# Reshaping a minibinder's interface with a SelB winged-helix domain

The target, an elongation factor SelB fourth winged-helix domain-containing protein from Actinomycetes: MFHAPDADELASLGLGTRELAAAERTGRLLRLHDGIVLLPTAPALAMRTLTRLEQPFTTSQAQQALNTTRRIVVPLLEYLDSRVWTRRLDANHRVVVGQNH

The starting design, a 76-residue minibinder: SEEARRLFETIEDVLERKGFVSSKVLRALEKLERNASPEQLRMIRDVFNTTVASPGAAREGIEAFAEFLEDLAANL

Modelled complex:
Amino acid sequence: MFHAPDADELASLGLGTRELAAAERTGRLLRLHDGIVLLPTAPALAMRTLTRLEQPFTTSQAQQALNTTRRIVVPLLEYLDSRVWTRRLDANHRVVVGQNH
Amino acid sequence: SEEARRLFETIEDVLERKGFVSSKVLRALEKLERNASPEQLRMIRDVFNTTVASPGAAREGIEAFAEFLEDLAANL
């Protein structure tokens, strides 16, 4: 569900810097920091899963619930924070915005 | 509020056109309209605009949004 190719895999698919920028510009992929690329549906799918967790949730709990790696879940959570869909309470704990904590 | 009413009417209309309206979804929309905080309303609007209102929105993303609303409502 939340799997991302690395730089070598992207290059082997013909997705260099220009191709990634064009795809992002047209809404075909979502670029996160650290070169992480996901489908544009990934944030909504994440919110569905994260809303079901006990609030507050930890980064590790999010990683397990999304069945992904730390390499992917950390930039994804930071993206959600930047949209103010989640709020970081401390180094390891977040809430879905508007949930009790 | 009138802003909440307009938002959820828009959401309901889009979900109905896409085939994702159910009694559970309708109950969630009513509960959120009455009880969602301004902060939650802003979040719901942004998630909707990012995932559901975009051209070519995937059905999986629309379904996830509907379920997200059901889960938010359940936590009110």
């Amino acid at each position: 569900m939340f799997h991302a190719p690395d730089a070598d895999e992207l290059a082997s698919l013909g997705l260099g810097t220009r191709e990634l920028a064009a795809a992002e510009r047209t809404g075909r992929l979502l670029r996160l920091h650290d070169g992480i690329v996901l489908l544009p549906t990934a944030p909504a799918l994440a919110m569905r899963t994260l809303t079901r967790l006990e609030q507050p949730f930890t980064t590790s709990q999010a990683q397990q619930a999304l069945n992904t790696t730390r390499r992917i879940v950390v930039p994804l959570l930071e993206y959600l924070d930047s949209r103010v869909w989640t709020r970081r309470l401390d180094a390891n704990h977040r809430v879905v915005v508007g949930q009790n904590h | 509020s009138e802003e909440a009413r307009r938002l959820f009417e828009t959401i309901e209309d889009v979900l109905e056109r896409k085939g994702f309206v159910s009694s559970k979804v309708l109950r969630a929309l009513e509960k959120l309209e009455r009880n969602a905080s301004p902060e939650q309303l802003r979040m719901i609007r942004d998630v909707f605009n990012t995932t559901v209102a975009s051209p070519g929105a995937a059905r999986e993303g629309i379904e996830a949004f509907a379920e997200f609303l059901e889960d938010l409502a359940a936590n009110l």

The site combined target helices carrying Ala44, Met47, Arg48, Thr51, Arg52 and Arg83 with neighboring loops and strands carrying Val84, Trp85, Arg87 and Val96 to Gln99. Binder helix 3 lay across Trp85, while binder helix 4 ran along Ala44 to Arg52 and reached Gln99.

All structures and binding outcomes here came from computation, and none was measured. Each mutant was built from the best design so far, called the reference, and compared with it. Substituted residues always belong to the binder.

## Helix 3 and the rim around target Trp85

The first mutant combined Glu39 to Leu, Arg42 to Val and Asp46 to Val, and scored far below the starting design. Glu39 had formed a salt bridge with target Arg87, and Arg42 had hydrogen-bonded to the backbone of target Arg83 and Val84. Asp46 had paired with target Arg83 and hydrogen-bonded to Trp85. Hydrocarbon side chains can do none of this, and no reliable pose emerged.

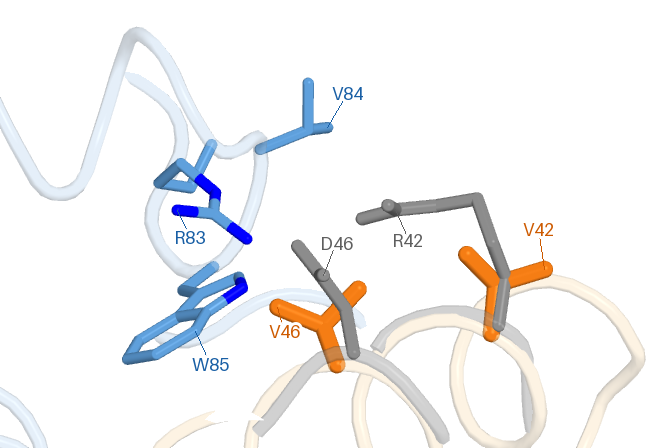
Asp46 to Val and Arg42 to Val, overlaid on the earlier pose near target Arg83, Val84 and Trp85, with old side chains gray, new ones orange and target residues blue. Throughout, dashed lines are the polar contacts of just the one model drawn; the text goes by what most predictions agree on, which may be fewer bonds.

With Asp46 to Glu and Thr50 to Trp, predicted binding was greatly reduced. The longer Glu46 kept the hydrogen bond to target Trp85 but lost the Arg83 salt bridge. Trp50 gave up threonine's hydrogen bond to that same arginine, although it packed against target Leu30, Pro43, Tyr79, Arg83 and Trp85. The extra packing apparently could not make up for leaving Arg83 without those polar partners.

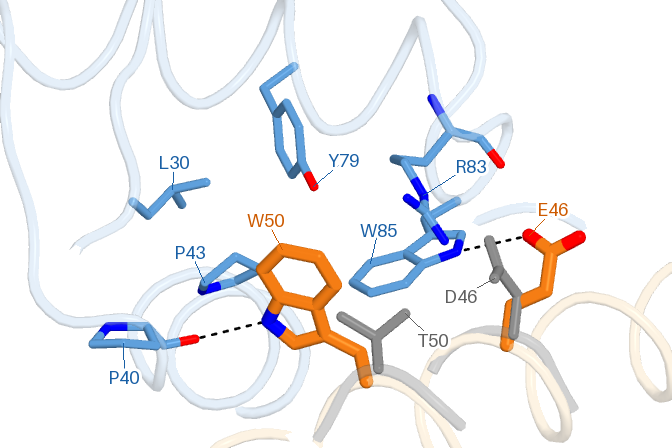
Thr50 to Trp and Asp46 to Glu, with target Leu30, Pro40, Pro43, Tyr79, Arg83 and Trp85.

## Across helices 3 and 4

A mutant carrying Gln40 to Leu, Glu67 to Asp and Phe68 to Asp was far inferior by the score, and could not be placed with confidence. Gln40 had hydrogen-bonded to the backbone of target Gly98, Glu67 had paired with target Arg48 and Arg52, and Phe68 had rested on target Met47 and Arg48. Putting a charge where an aromatic ring met methionine was plausibly costly, since burying a carboxylate strips away its water.

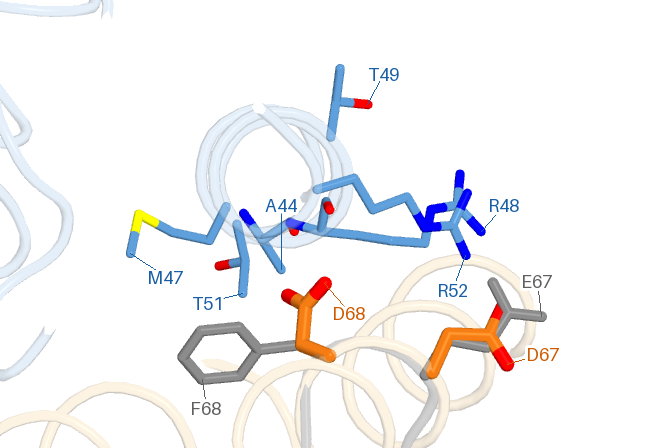
Phe68 to Asp and Glu67 to Asp, overlaid on the earlier pose near target Met47, Arg48 and Arg52.

Asp46 to Leu with Leu72 to Lys also scored far below the reference. Leucine could not replace aspartate's bonds to target Arg83 and Trp85, while lysine brought a charge to a position that had packed against target Thr51. With no dependable pose, the cost could not be divided between them.

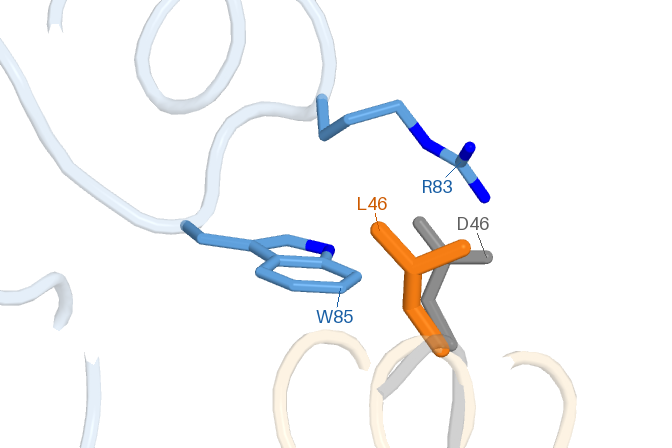
Asp46 to Leu, overlaid on the earlier pose beside target Arg83 and Trp85.

Glu39 to Asn and Gln40 to Arg together reduced predicted binding. Arg40 preserved the hydrogen bond to the backbone of target Gly98. The shorter, neutral Asn39 lost the salt bridge to target Arg87 and only grazed Val97, and binder Met43 slipped off target Val96. A looser fit along this edge may have contributed.

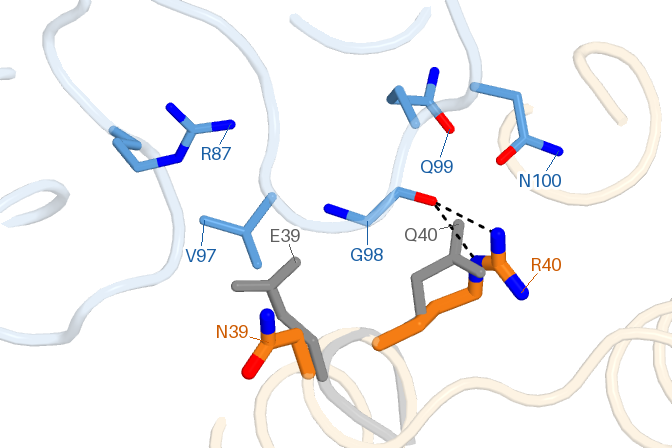
Gln40 to Arg and Glu39 to Asn, with target Arg87, Val97 and Gly98.

The pairing of Glu39 to Trp with Leu72 to Val was far inferior by the score. The model found no convincing arrangement for the complex. A bulky ring had replaced the partner of target Arg87, and the residue against target Thr51 had become shorter. Valine also suits a helix less well than leucine.

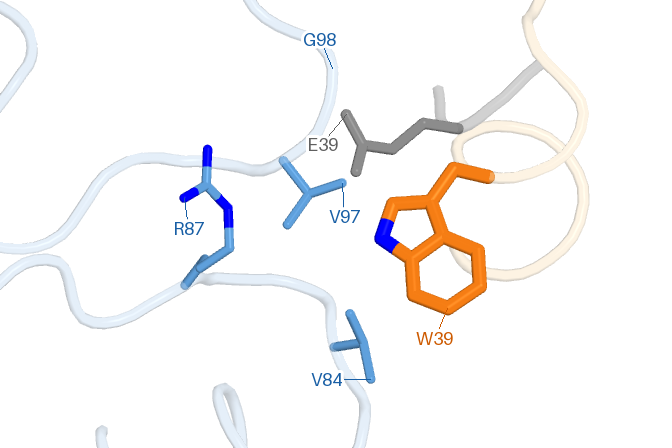
Glu39 to Trp, with target Val84, Arg87, Val97 and Gly98.

Predicted binding fell sharply with Val47 to Asn, Thr50 to Trp and Glu67 to Ser, and the binder shifted on the target. Positions 47 and 50 both left target Trp85: Asn47 hydrogen-bonded to target Ala44 and Arg48, and Trp50 lay on target Pro40 and Thr41. Ser67 retained neither of glutamate's salt bridges, and binder Glu39 parted from target Arg87. The new contacts seemed a poor exchange for the old.

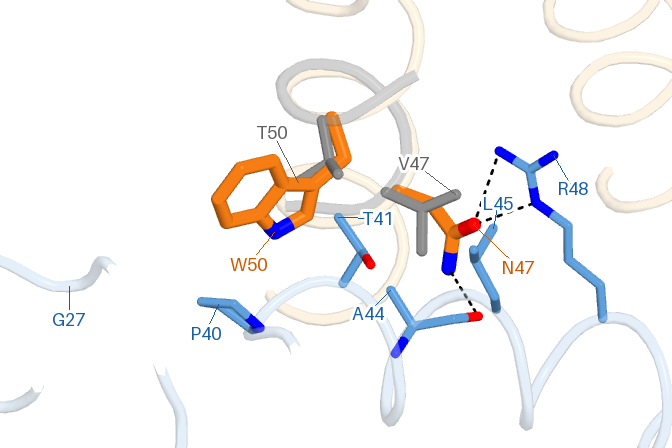
Thr50 to Trp and Val47 to Asn, with the old binder overlaid on the new pose near target Pro40, Thr41, Ala44 and Arg48.

## The end of helix 4 and its neighbors

The mutant with Leu72 to Tyr and Asn75 to Lys scored above the starting design and became the reference. Leu72 had packed only against target Thr51. Tyr72 kept that contact, extended to Val96 and Gln99, and hydrogen-bonded to the backbone of Val97. Lys75 exchanged asparagine's hydrogen bond with target Gln99 for bonds to the backbone of Thr51 and Leu53.

Both longer side chains could reach exposed backbone groups, which probably outweighed the packing lost by binder Met43 on target Val96 and by binder Asp71 on target Thr51. Both substitutions were carried forward.

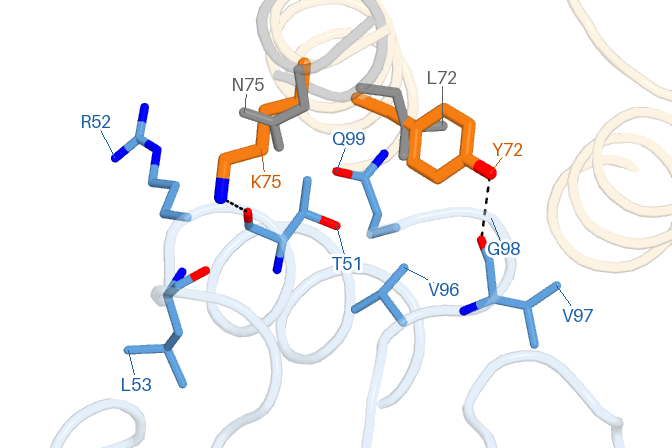
Leu72 to Tyr and Asn75 to Lys, with target Thr51, Leu53, Val96, Val97 and Gln99.

Ser54 to Ala plus Lys75 to Arg left predicted binding essentially unchanged, so the reference stayed. Position 54, in a loop, had no lasting target contact in either form. Arg75 bonded to the backbone of target Thr51 and Leu53 as lysine had, suggesting that either long, positively charged donor could serve.

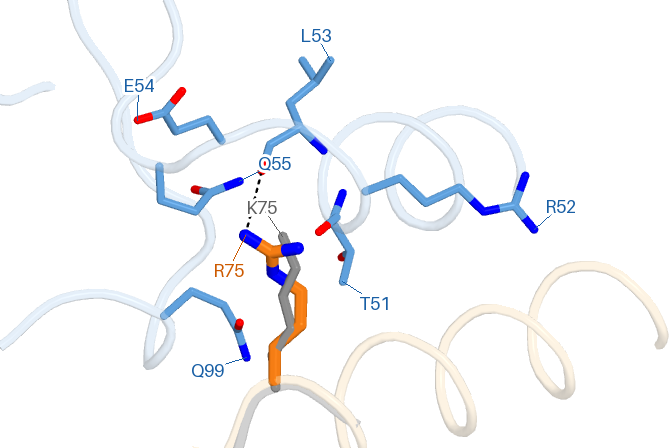
Lys75 to Arg, with target Thr51, Leu53 and Gln99.

Combining Arg42 to Leu, Met43 to Ser and Asp71 to Ser gave a mutant far inferior by the score, with no trustworthy pose. Met43 had covered target Trp85 and Val97, a nonpolar surface that a small, polar serine would fill poorly. The groups that had bonded to the backbone of target Arg83 and Val84 and paired with target Arg52 were removed too.

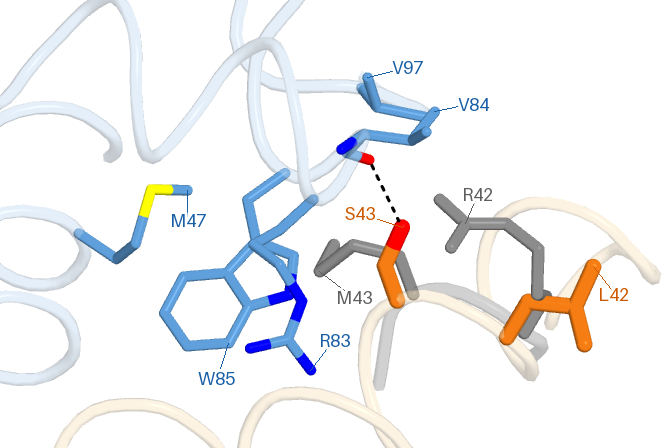
Met43 to Ser and Arg42 to Leu, with target Arg83, Val84, Trp85 and Val97.

Predicted binding was reduced by Ala58 to Gln with Lys75 to Leu. Gln58 packed against target Thr41, which alanine had only brushed. Leu75 still touched target Gln99, but its side chain could not hydrogen-bond to Thr51 or Leu53, a likely cost given that arginine had been tolerated. Binder Arg42 also lost its bonds to the target backbone.

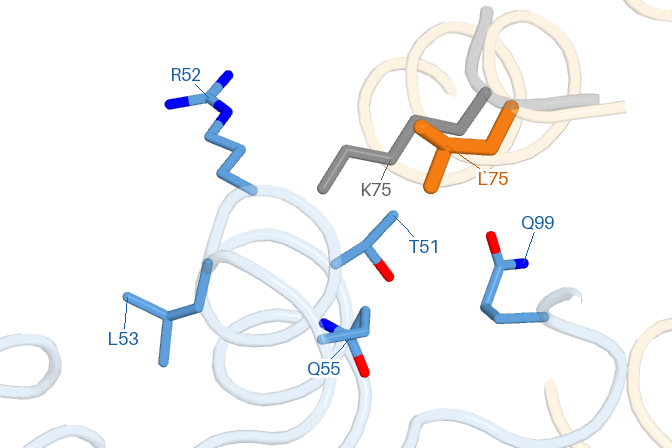
Lys75 to Leu, with target Thr51, Leu53 and Gln99.

## The center of the interface and its flanks

Gln40 to Glu, Asp46 to Thr and Ala64 to Val together scored far below the reference. Glu40 lost the hydrogen bond to target Gly98, as expected if a backbone carbonyl needed a donor there. Thr46 still bonded to target Trp85 but had no charge to offer Arg83, and binder Arg42 lost its backbone bonds. Val64 touched target Ala44 and Leu45 just as alanine had, so the polar losses were the more visible explanation.

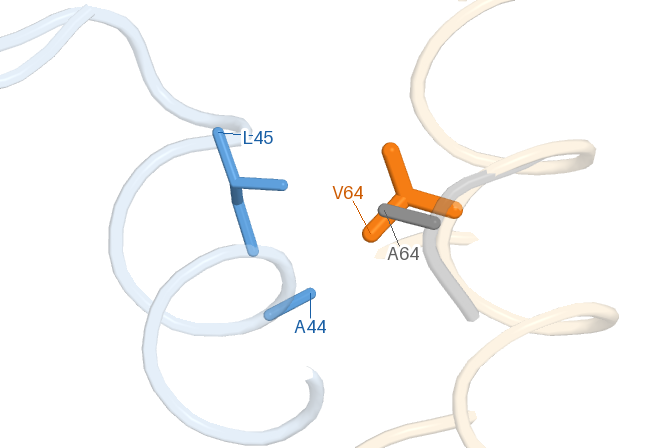
Ala64 to Val, with target Ala44 and Leu45.

A large drop in predicted binding followed Val47 to Ala, Glu67 to Leu and Phe68 to Leu. The substitutions shrank the side chains against target Trp85 and Met47 and removed the acid paired with target Arg48. No credible pose remained, suggesting that nonpolar character alone was not enough without the matching size and charge.

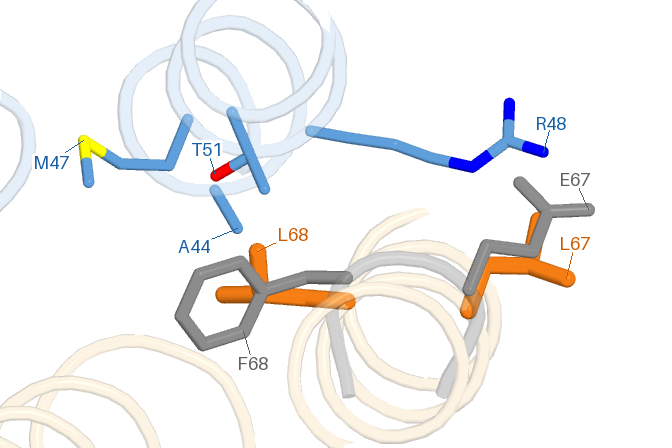
Phe68 to Leu and Glu67 to Leu, with target Ala44, Met47, Arg48 and Thr51.

The mutant with Glu39 to Val, Arg42 to Ile and Ala58 to Val scored about level with the reference and was not kept. Val39 lost the salt bridge to target Arg87, Ile42 made no persistent contact, and Val58 only skimmed target Thr41. The contacts did not explain this tolerance. It implied that the bonds of Glu39 and Arg42 were dispensable here, and that their loss alone need not account for earlier declines.

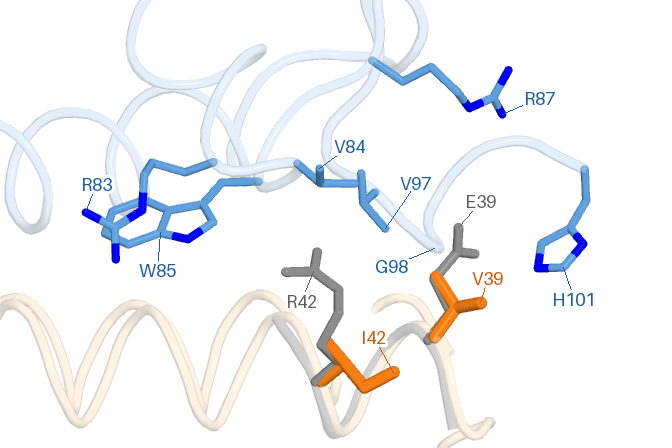
Glu39 to Val and Arg42 to Ile, with target Arg83, Val84, Arg87 and Val97.

Glu39 to Trp alongside Ala64 to Trp was inferior by the score. Trp39 lay on target Val84 instead of Arg87 and Val97. Trp64 reached target Met1, Leu45 and Arg48 but left Ala44. Binder Arg42 and Thr50 both lost their hydrogen bonds to target Arg83, so the large rings may have disturbed how helix 3 sat.

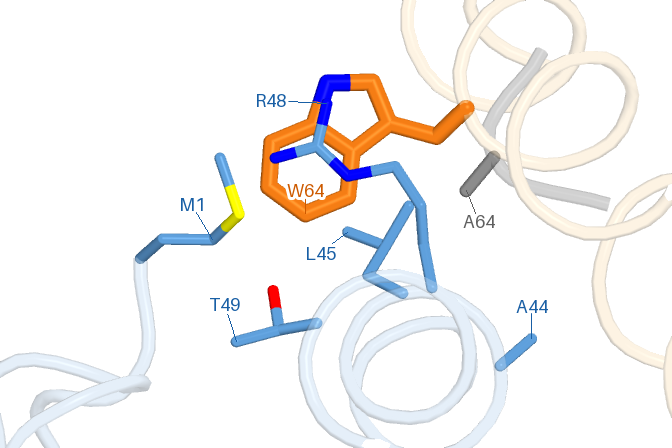
Ala64 to Trp, with target Met1, Ala44, Leu45 and Arg48.

With Arg42 to Asp, Met43 to Ile and Val47 to Leu, the mutant scored below the reference. Ile43 kept methionine's contacts with target Trp85 and Val97, and Leu47 reached beyond Trp85 to Ala44 and Met47. Asp42 lost touch with the target. Since isoleucine had been tolerated at 42, a negative charge near backbone carbonyls or the branched shape of Ile43 was a likelier cause than lost bonds alone.

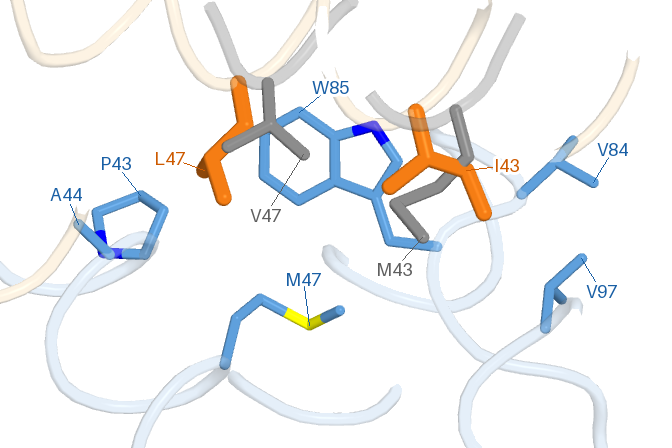
Met43 to Ile and Val47 to Leu, with target Ala44, Met47, Trp85 and Val97.

## Helix 4, the preceding loop and position 47

Predicted binding was about the same after Val47 to Leu, Gly61 to Ser and Tyr72 to Arg, and the reference was retained. Leu47 again added target Met47 to its Trp85 contact, while Ser61 stayed peripheral. Arg72 gave up tyrosine's packing on target Thr51 and Val96 but hydrogen-bonded to Val97, Gly98 and Gln99. Binder Lys75 lost its bond to target Leu53. Gains and losses may have canceled.

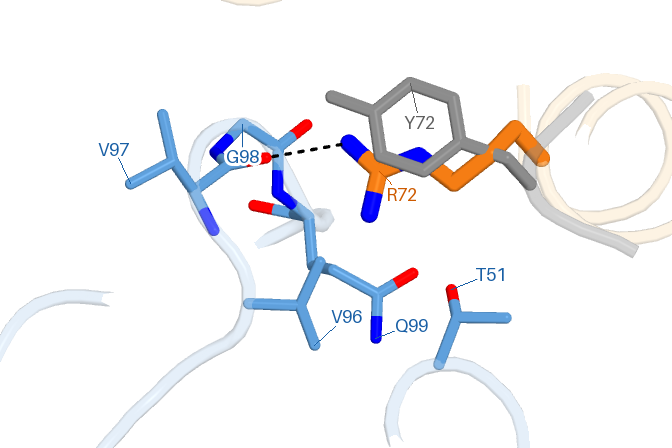
Tyr72 to Arg, with target Thr51, Val96, Val97, Gly98 and Gln99.

Glu39 to Asp, Glu60 to Asp and Phe68 to Arg made a mutant far inferior by the score, and its placement was uncertain. The shortened acids had contacted target Arg87 and Leu45, respectively. The most drastic change was at 68, where a positive charge replaced the ring against target Met47 and Arg48, plausibly spoiling the packing and repelling the arginine.

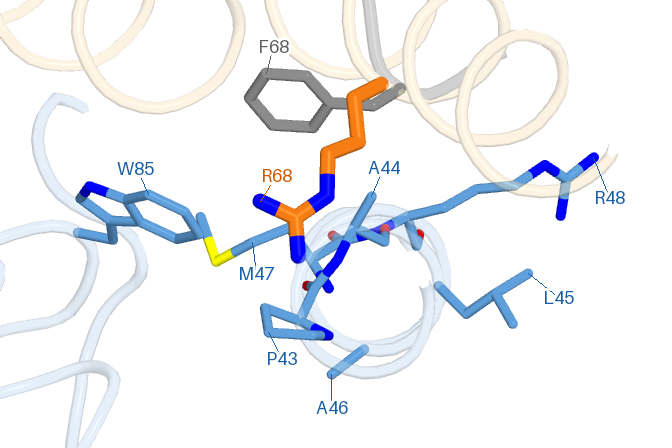
Phe68 to Arg, overlaid on the earlier pose near target Ala44, Met47 and Arg48.

Glu3 to Pro, Val47 to Leu and Ala57 to Asn improved predicted binding, and all were kept. Pro3, in helix 1, made no steady target contact, and Asn57 only brushed target Leu39 and Thr41. Leu47 spanned target Met47 and Trp85. Binder Pro55 settled against target Gly27, while binder Thr51 and Tyr72 lost packing on target Ala44 and Thr51, respectively. Fuller packing by leucine may have helped, but Leu47 had also appeared in mutants that scored lower or level, so it could not take sole credit.

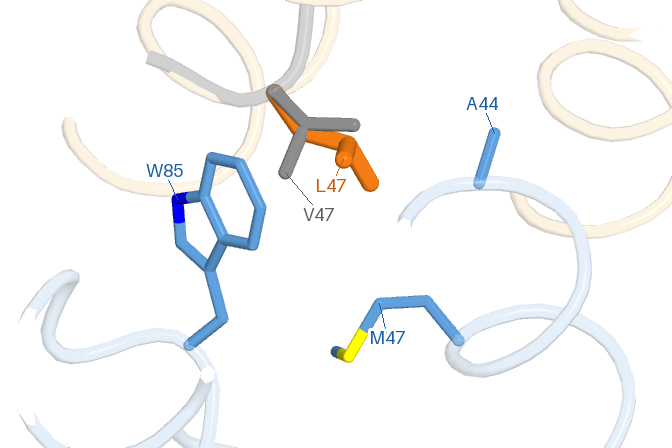
Val47 to Leu, with target Ala44, Met47 and Trp85.

## What the target wants from a binder

That last mutant was the best overall, scoring far above the starting design with a confidently modelled interface. It carried Glu3 to Pro, Val47 to Leu, Ala57 to Asn, Leu72 to Tyr and Asn75 to Lys.

Its sequence: SEPARRLFETIEDVLERKGFVSSKVLRALEKLERNASPEQLRMIRDLFNTTVASPGNAREGIEAFAEFLEDYAAKL

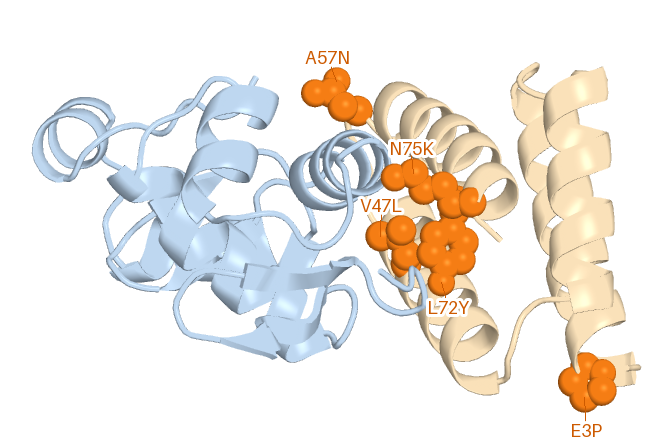
The final complex, with the target pale blue, the binder pale orange and side chains that differ from the start as orange spheres.

The predictions favored a nonpolar center, with binder Met43, Leu47 and Phe68 covering target Trp85, Val97 and Met47. Around it they favored acids facing arginines: binder Asp46 for target Arg83, Glu67 for Arg48 and Asp71 for Arg52. Every mutant that altered position 46, 67 or 68 scored far lower, although none of these was changed alone.

At the edge, the predictions favored hydrogen-bond donors long enough to reach the target backbone: Gln at binder position 40, Tyr or possibly Arg at 72, and Lys or Arg at 75. Positions 39 and 42 were more forgiving, accepting Val and Ile together. The computed results argued against Trp in place of the small binder residues Thr50 and Ala64, against small polar or charged side chains in the center, and against trading the bonds to target Arg83 for extra packing.